The target is a SnoaL-like domain-containing protein from Paenibacillus.

Target sequence: MIHVVSEKIAALAAAYNAVWNEPDAGLRRKAIEDLWTEAAIHCTDTREEKGHDAIEARIVEAFDKFVDKGSYTFEPLNNVSHHHGVIRLGWVMVPSGGGKTLGAGTVFILLSEDGRIARDYQFTDEV

Starting minibinder: MRRYRVELRFRYKDLNTGREVEVEAEFEVEIEDNPPPGYEVRGVIEVDGRRYPYRLYPDGDRAAVVILVPYKNKRGKTRPRQVLARARLRRL

Here is the predicted structure of the unmutated complex.
């Protein structure tokens, strides 16, 4: 059963998803600094990116490849849950002009005491 | 279903012109009684000749809203950008 999350948690999850689709470098960097702590670690199955500069480079890489060149958008699944300082959220990658989902994933976000992301773990799901 | 008045305000940088755009809109939506977790309302608002698709996630007398704003990328192709806003809901 999905628990109702606070407005603050819902807003953070939406901002997390939006940053991967943000074309403006200045707004993207500000969003990264607002979302992740300075010492944050972003992880995938093959990557471990520490700090804002490395996290930004990873987000830019994904944006350029999938959103800009690939013509996809990362859309949130509305399945956010939160307990014990951990957020779970889902996303899908869909063609920006519409059509079938071409990718999906789940993210676990570990929050620091100040409410920013201390660590996040992206998992790719079967489509 | 029950009707609600949505009071929405959002601001974004227009990436084609570089100018800040502020949008205020009031419109009506229908929301299911006792909506399940993950319930969303989709629609389009038009303000000053601009069309904004949206996804609205109600939470009591408030809602989180994801607005899609078009921009042209460096190759001249139109892409959607996500802009986040909060709205107030008033039951009618």
């Amino acid at each position: 059963m999905i628990h109702v999350v606070s407005e603050k948690i819902a807003a953070l999850a939406a901002a997390y998803n939006a940053v991967w689709n943000e074309p403006d470098a200045g707004l993207r960097r500000k969003a990264i600094e607002d979302l992740w702590t300075e010492a944050a670690i972003h992880c995938t199955d093959t990557r471990e990116e520490k700090g804002h500069d490395a996290i930004e480079a990873r987000i830019v890489e994904a944006f350029d490849k999938f959103v800009d060149k690939g013509s996809y958008t990362f859309e949130p699944l509305n399945n956010v849950s939160h307990h014990h300082g951990v957020i779970r959220l889902g996303w899908v990658m869909v063609p920006s002009g519409g059509g079938k989902t071409l990718g999906a994933g789940t993210v676990f976000i570990l929050l620091s005491e100040d409410g920013r992301i201390a660590r996040d773990y992206q998992f790719t799901d079967e489509v | 279903m029950r009707r609600y008045r949505v009071e929405l305000r959002f601001r974004y940088k227009d990436l084609n012109t570089g100018r800040e755009v502020e949008v205020e809109a009031e419109f009506e939506v229908e929301i299911e009684d006792n909506p399940p977790p993950g319930y969303e309302v989709r629609g389009v608002i038009e303000v000053d000749g601009r069309r904004y698709p949206y996804r609205l996630y109600p939470d009591g007398d408030r809602a989180a809203v994801v607005i899609l704003v078009p921009y042209k990328n460096k190759r001249g192709k139109t892409r959607p950008r996500q802009v986040l806003a909060r709205a107030r809901l008033r039951r009618l």

Nothing here is measured: every structure and outcome is a computed prediction.

## Trial 1

Binder Gln82 hydrogen-bonds to target Asn17 and the Phe74 backbone, and rests against Ala18. Does p.Gln82Thr make the binder stickier in the model than the template (the best design so far)?

Prediction: No, less sticky, with no reliable placement. Threonine is probably too short to make those bonds. The template changes only when a variant beats it.

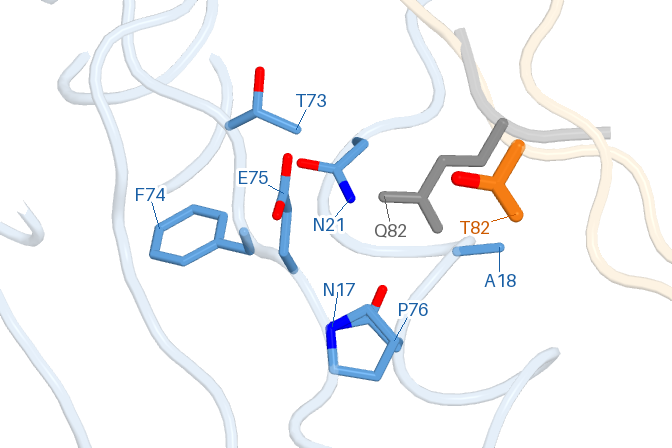
Binder p.Gln82Thr near target Asn17, Ala18 and Phe74, with the old side chain gray, the new orange and target residues blue. The close-ups each come from a single predicted structure, whose polar contacts are dashed; the text follows the consensus of the predictions, so the two can differ.

## Trial 2

Binder loop residue Arg75 touches target Lys69 and forms a salt bridge and backbone hydrogen bond with Asp68. Is predicted binding lower or higher after p.Arg75Asp?

Prediction: Neither; essentially the same. Aspartate makes no lasting contact, suggesting this template can spare the bridge. Arg75 stays.

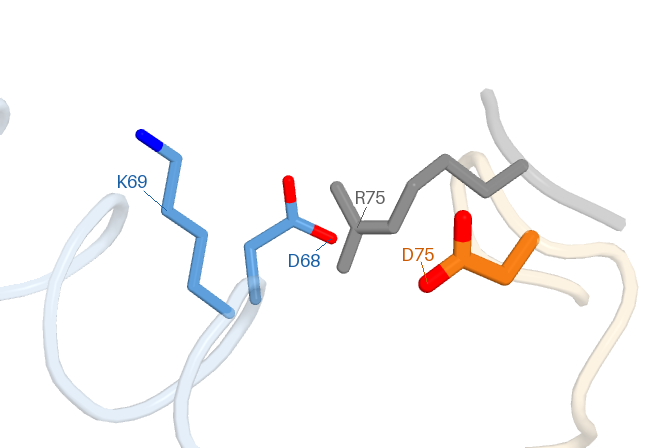
Binder p.Arg75Asp near target Asp68 and Lys69.

## Trial 3

Binder Arg55 salt-bridges to target Glu75, while Tyr57 grazes target Asn78 and Arg62 meets target Glu7. How does predicted affinity respond to p.Arg55Glu + p.Tyr57His + p.Arg62Lys?

Prediction: It falls sharply, and the docking becomes uncertain. Repulsion from target Glu75 is plausible, but no mutation is isolated.

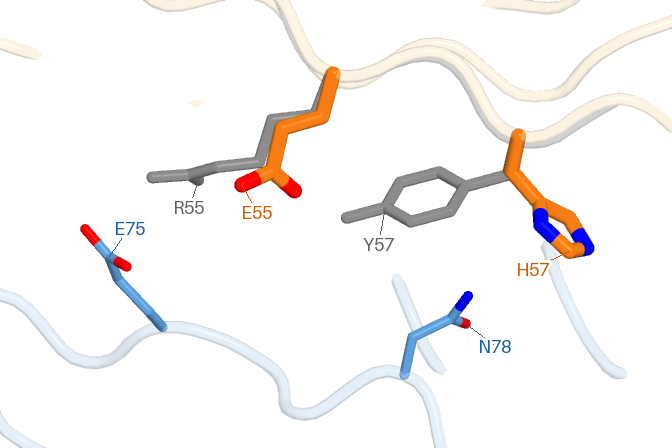
Binder p.Arg55Glu + p.Tyr57His, overlaid on the template's pose, near target Glu75 and Asn78.

## Trial 4

Binder Tyr39 brushes target Asn78, Arg75 pairs with target Asp68, and Leu84 lies on target Ala14, Ala15 and Ala18. Does p.Tyr39His + p.Arg75Ile + p.Leu84Tyr make the modelled binder stickier?

Prediction: No, far less sticky, without a dependable pose. Tyrosine may crowd the alanine-rich helix, though the other mutations could contribute.

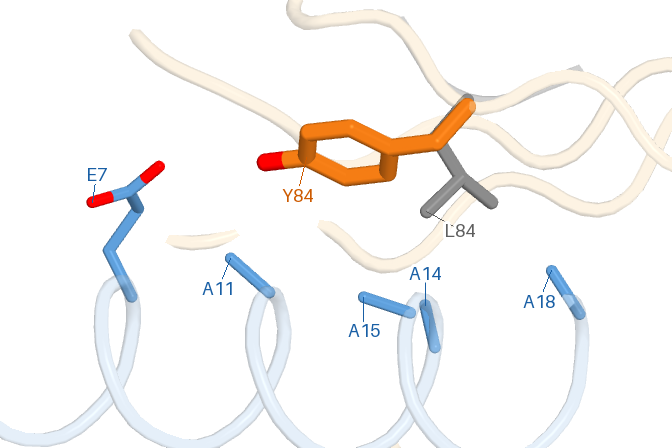
Binder p.Leu84Tyr near target Ala14, Ala15 and Ala18.

## Trial 5

Binder loop residue Arg81 lies against target Pro23 and salt-bridges to Glu22. Is predicted binding lower or higher after p.Arg81Lys?

Prediction: Much lower, with no clear placement. Lysine keeps the charge, so arginine's reach or flat guanidinium group probably matters.

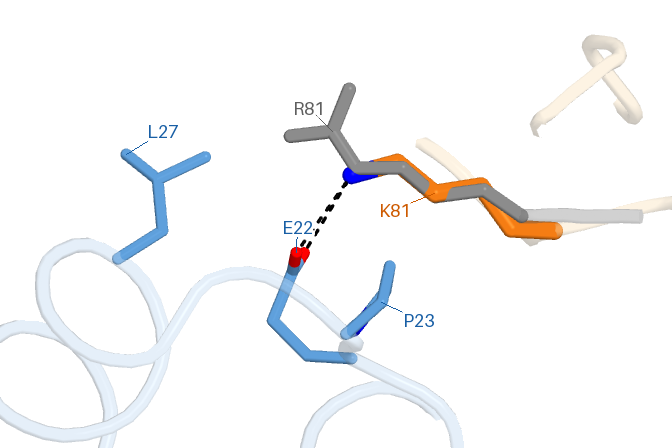
Binder p.Arg81Lys near target Glu22 and Pro23.

## Trial 6

Binder Arg81 still contacts target Glu22 and Pro23. What does p.Arg81Tyr do to predicted affinity?

Prediction: It falls steeply, leaving the pose unresolved. Tyrosine offers flatness and lysine charge, but this site apparently favors arginine's combination.

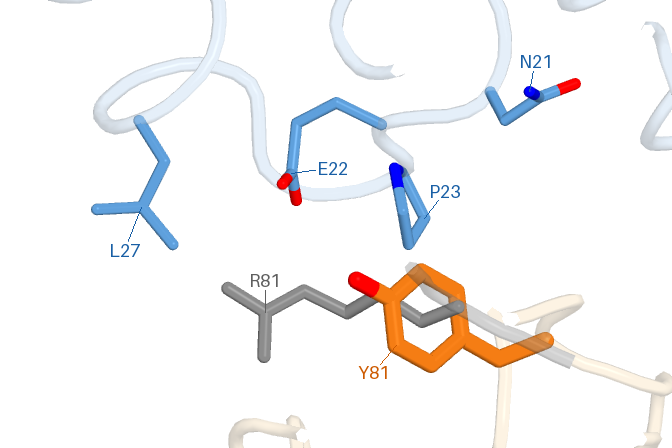
Binder p.Arg81Tyr near target Glu22 and Pro23.

## Trial 7

Binder loop residue Leu15 covers target Pro23 and Asp24. Does p.Leu15Gly make the modelled binder stickier?

Prediction: No, much less sticky, and the model cannot dock it reliably. Glycine removes a nonpolar contact and may loosen the loop.

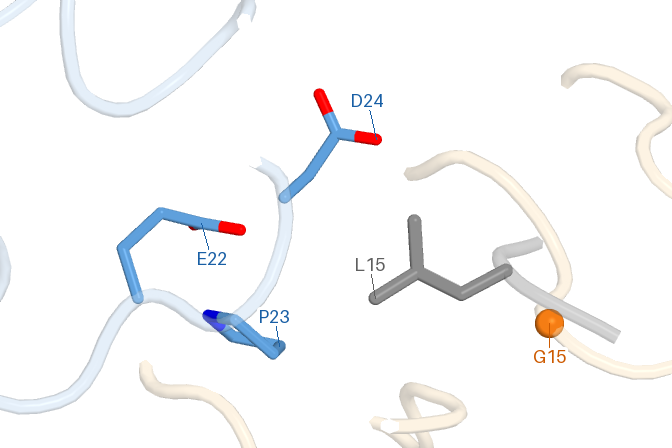
Binder p.Leu15Gly, overlaid on the template's pose, near target Pro23 and Asp24.

## Trial 8

Binder strand residue Lys13 salt-bridges to target Asp24. Is predicted binding lower or higher after p.Lys13Arg?

Prediction: Lower, with an uncertain pose. The charge remains, so the bulkier tip may fit poorly.

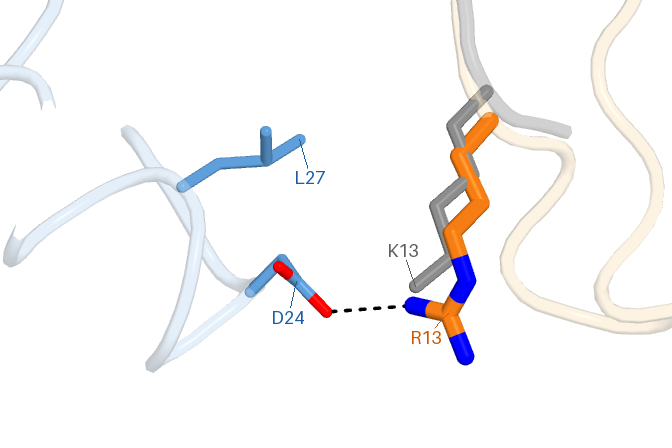
Binder p.Lys13Arg near target Asp24 and Leu27.

## Trial 9

Binder loop residue Glu40 has no persistent target contact. How does predicted affinity change with p.Glu40Ile?

Prediction: It rises greatly, and this becomes the template. Ile40 settles against target Asn78, and binder Arg42 gains hydrogen bonds to Asn78 and the Pro76 backbone, though binder Arg55 loses its salt bridge. Replacing an idle charge with a nonpolar group likely helps seat this edge.

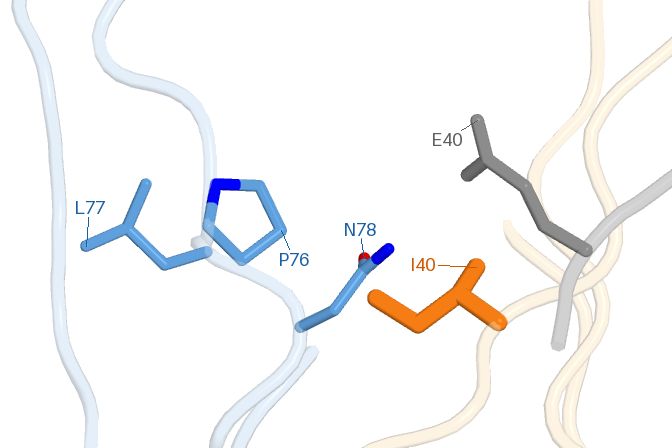
Binder p.Glu40Ile near target Pro76 and Asn78.

## Trial 10

Binder strand residue Asp59 touches target Ser6 and Glu7, hydrogen-bonding to the latter's backbone. Does p.Asp59Glu make the modelled binder stickier?

Prediction: No, far less sticky. Glutamate keeps these contacts but brings its charge near target Glu7, and binder Arg42 loses its new hydrogen bonds. Extra length, worsened by repulsion, may unseat the binder.

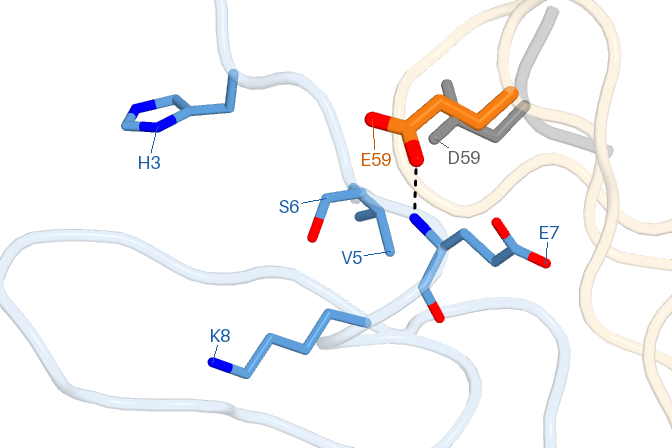
Binder p.Asp59Glu near target Ser6 and Glu7.

## Trial 11

Binder Arg75 still pairs with target Asp68. Is predicted binding lower or higher after p.Arg75Ile?

Prediction: Lower. Isoleucine makes no lasting contact, but neither did the tolerated aspartate, so contacts alone do not explain this. The loop may prefer polar residues, or the changed template may matter.

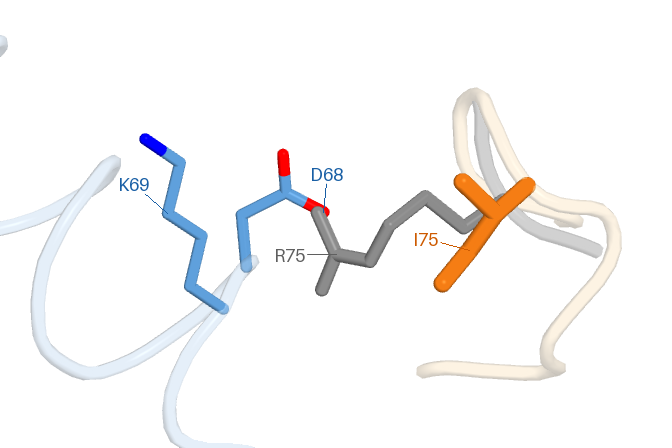
Binder p.Arg75Ile near target Asp68 and Lys69.

## Trial 12

Binder loop residue Tyr71 rests on target Pro23. How is predicted affinity affected by p.Tyr71Leu?

Prediction: It drops sharply, with no trustworthy pose. Aromatic rings stack well on proline, which leucine probably cannot match.

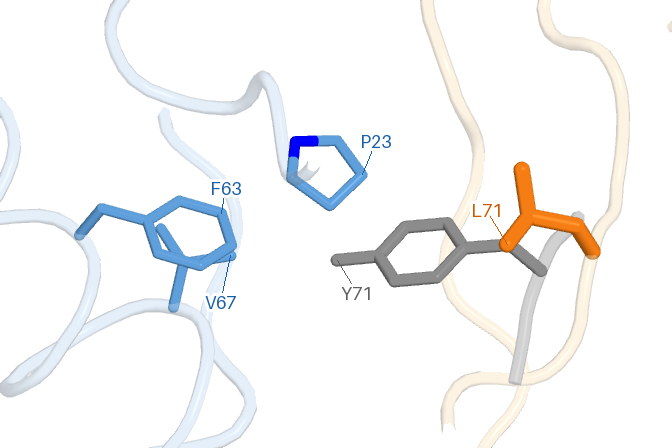
Binder p.Tyr71Leu near target Pro23.

## Trial 13

Binder Asp59 remains against target Ser6 and Glu7. Does p.Asp59Gln make the modelled binder stickier?

Prediction: No, less sticky. Glutamine touches Glu7 but loses the backbone hydrogen bond and the Ser6 contact. Both longer replacements do worse, suggesting limited room regardless of charge.

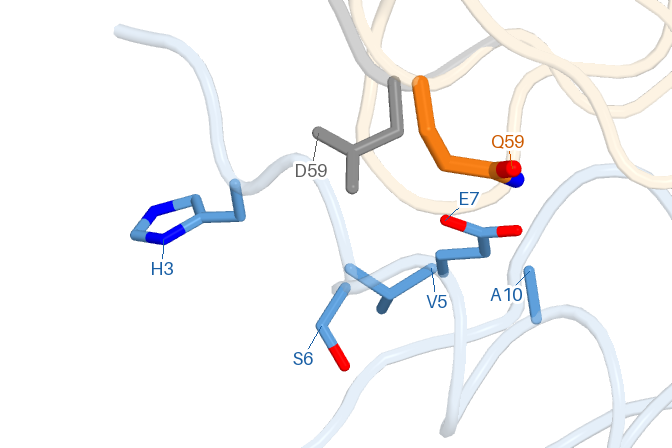
Binder p.Asp59Gln near target Ser6 and Glu7.

## Trial 14

Binder strand residue Ala64 sits against target Ala10 and Ala11. Is predicted binding lower or higher after p.Ala64Thr?

Prediction: Higher, giving a new template. Threonine only grazes target Ala11 and Ala14, but binder Pro37 now meets target Ser6 and Ile9, and binder Tyr39 meets target Asn78. The benefit may be indirect, perhaps because threonine suits strands.

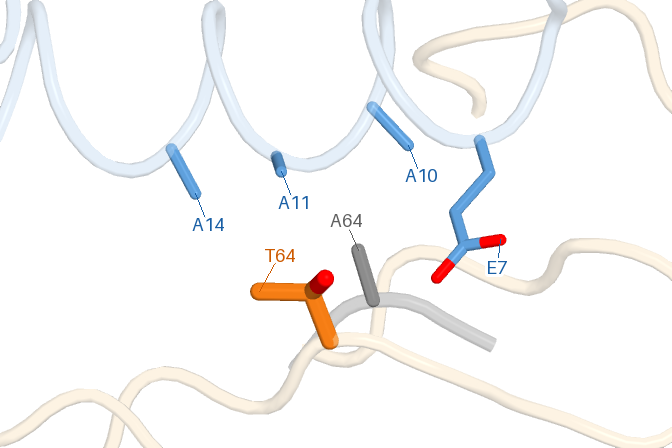
Binder p.Ala64Thr near target Ala10, Ala11 and Ala14.

## Trial 15

Binder Gly38 skims target Ala10, Asn78 and Val80. Binder Asp59 hydrogen-bonds to target Ser6 and the Glu7 backbone, close to Glu7's like charge, while binder Leu68 has no regular contact. What happens to predicted affinity with p.Gly38Leu + p.Asp59Ala + p.Leu68His?

Prediction: It rises, and all three mutations enter the template. Leu38 nestles against target Val5, Ala10 and Val80, Ala59 touches target Glu7 without repulsion, and His68 brushes target Glu75, which regains its bridge to binder Arg55. Nonpolar packing and charge relief could both help; their shares are unknown.

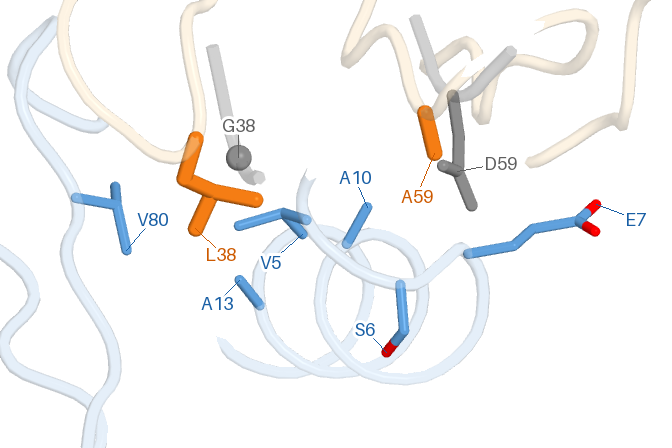
Binder p.Gly38Leu + p.Asp59Ala near target Val5, Glu7, Ala10 and Val80.

## Trial 16

Binder Leu38 contacts target Val5, Ala10 and Val80, Tyr71 covers target Pro23, and Arg79 hydrogen-bonds to the target backbone at Val67 and Asp68. Does p.Leu38Trp + p.Tyr71Leu + p.Arg79Asn make the modelled binder stickier?

Prediction: No, far less sticky, with no settled placement. Since p.Tyr71Leu alone was very costly earlier, the other mutations cannot be judged.

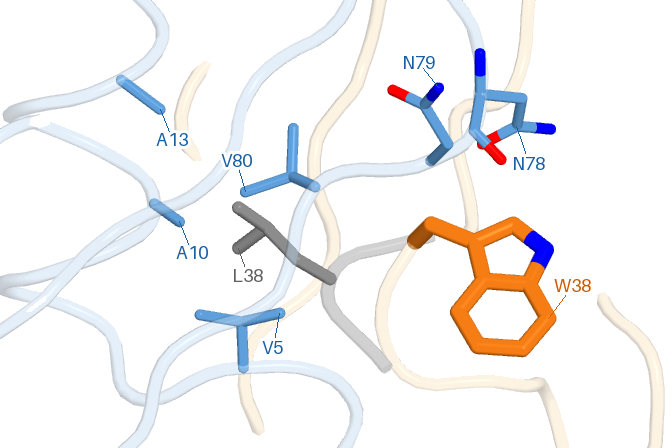
Binder p.Leu38Trp near target Val5, Ala10 and Val80.

## Trial 17

Binder strand residue Arg42 salt-bridges to target Glu75 and hydrogen-bonds to the Pro76 backbone. Is predicted binding lower or higher after p.Arg42Phe?

Prediction: Lower. Phenylalanine lies against target Pro76 and Asn78, but that packing apparently cannot replace the polar bonds.

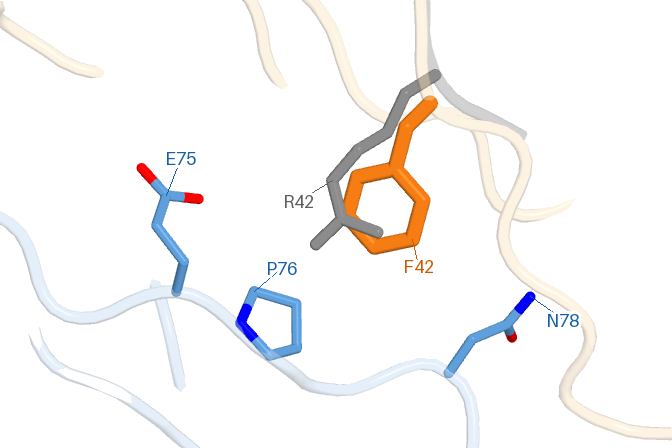
Binder p.Arg42Phe near target Glu75, Pro76 and Asn78.

## Trial 18

Binder Asn34 has no stable contact, Tyr57 rests on target Ala14, and Arg86 salt-bridges to target Glu7. How does predicted affinity change with p.Asn34Ala + p.Tyr57Asp + p.Arg86Met?

Prediction: It falls, and the binder shifts. Ala34 stays clear, Asp57 merely grazes target Ala10, and Met86 touches target Glu7 without a bridge. Binder Leu38 slips off target Ala10 and Val80. Lost packing and charge pairing may both contribute.

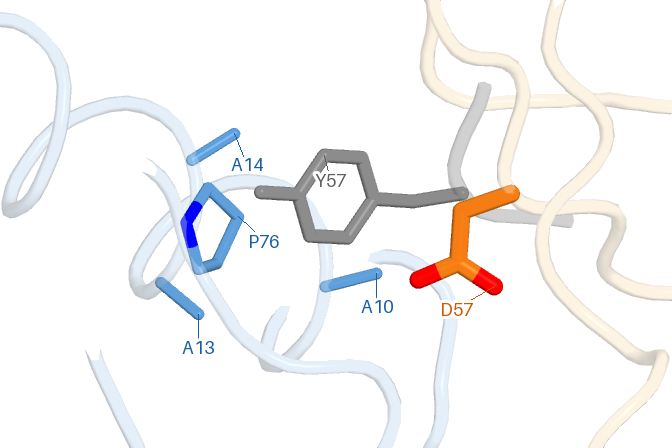
Binder p.Tyr57Asp near target Ala10 and Ala14.

## What does this target want?

The best design, from trial 15, carries p.Gly38Leu + p.Glu40Ile + p.Asp59Ala + p.Ala64Thr + p.Leu68His. It is predicted to bind far better than the start, with a confidently modelled interface.

Final binder: MRRYRVELRFRYKDLNTGREVEVEAEFEVEIEDNPPPLYIVRGVIEVDGRRYPYRLYPAGDRATVVIHVPYKNKRGKTRPRQVLARARLRRL

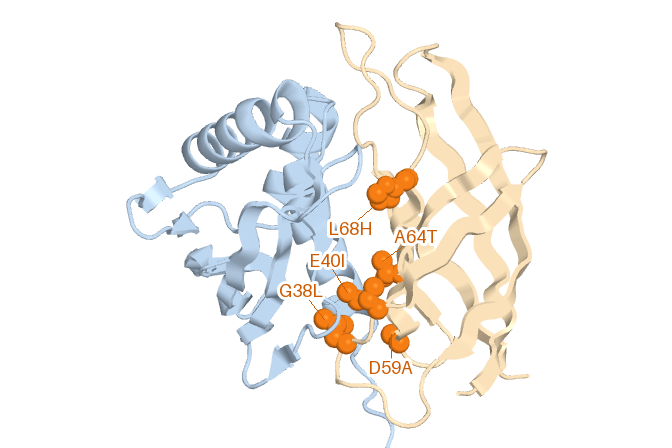
The final complex, with the target pale blue, the binder pale orange and side chains that differ from the start as orange spheres.

The predictions favor nonpolar binder side chains at the center and along one edge: Ile40 on target Pro76 and Asn78, Leu38 on target Val5, Ala10 and Val80, and Tyr57 and Leu84 on the alanine-rich helix, beside the small Thr64. Of these, only Ile40 and Thr64 are tested individually. The target's Pro23–Asp24 loop favors binder Leu15, aromatic Tyr71 and Arg81.

Around this packing, the predictions favor arginines facing acids: binder Arg42 and Arg55 at target Glu75, and Arg86 at target Glu7. Binder Arg79 reaches the target backbone at Val67 and Asp68.

They disfavor longer side chains at binder position 59, especially acidic ones, isoleucine at 75, and phenylalanine at 42. Results on the starting design also warn against shortening binder Gln82 or assuming that lysine and arginine are interchangeable at 13 and 81.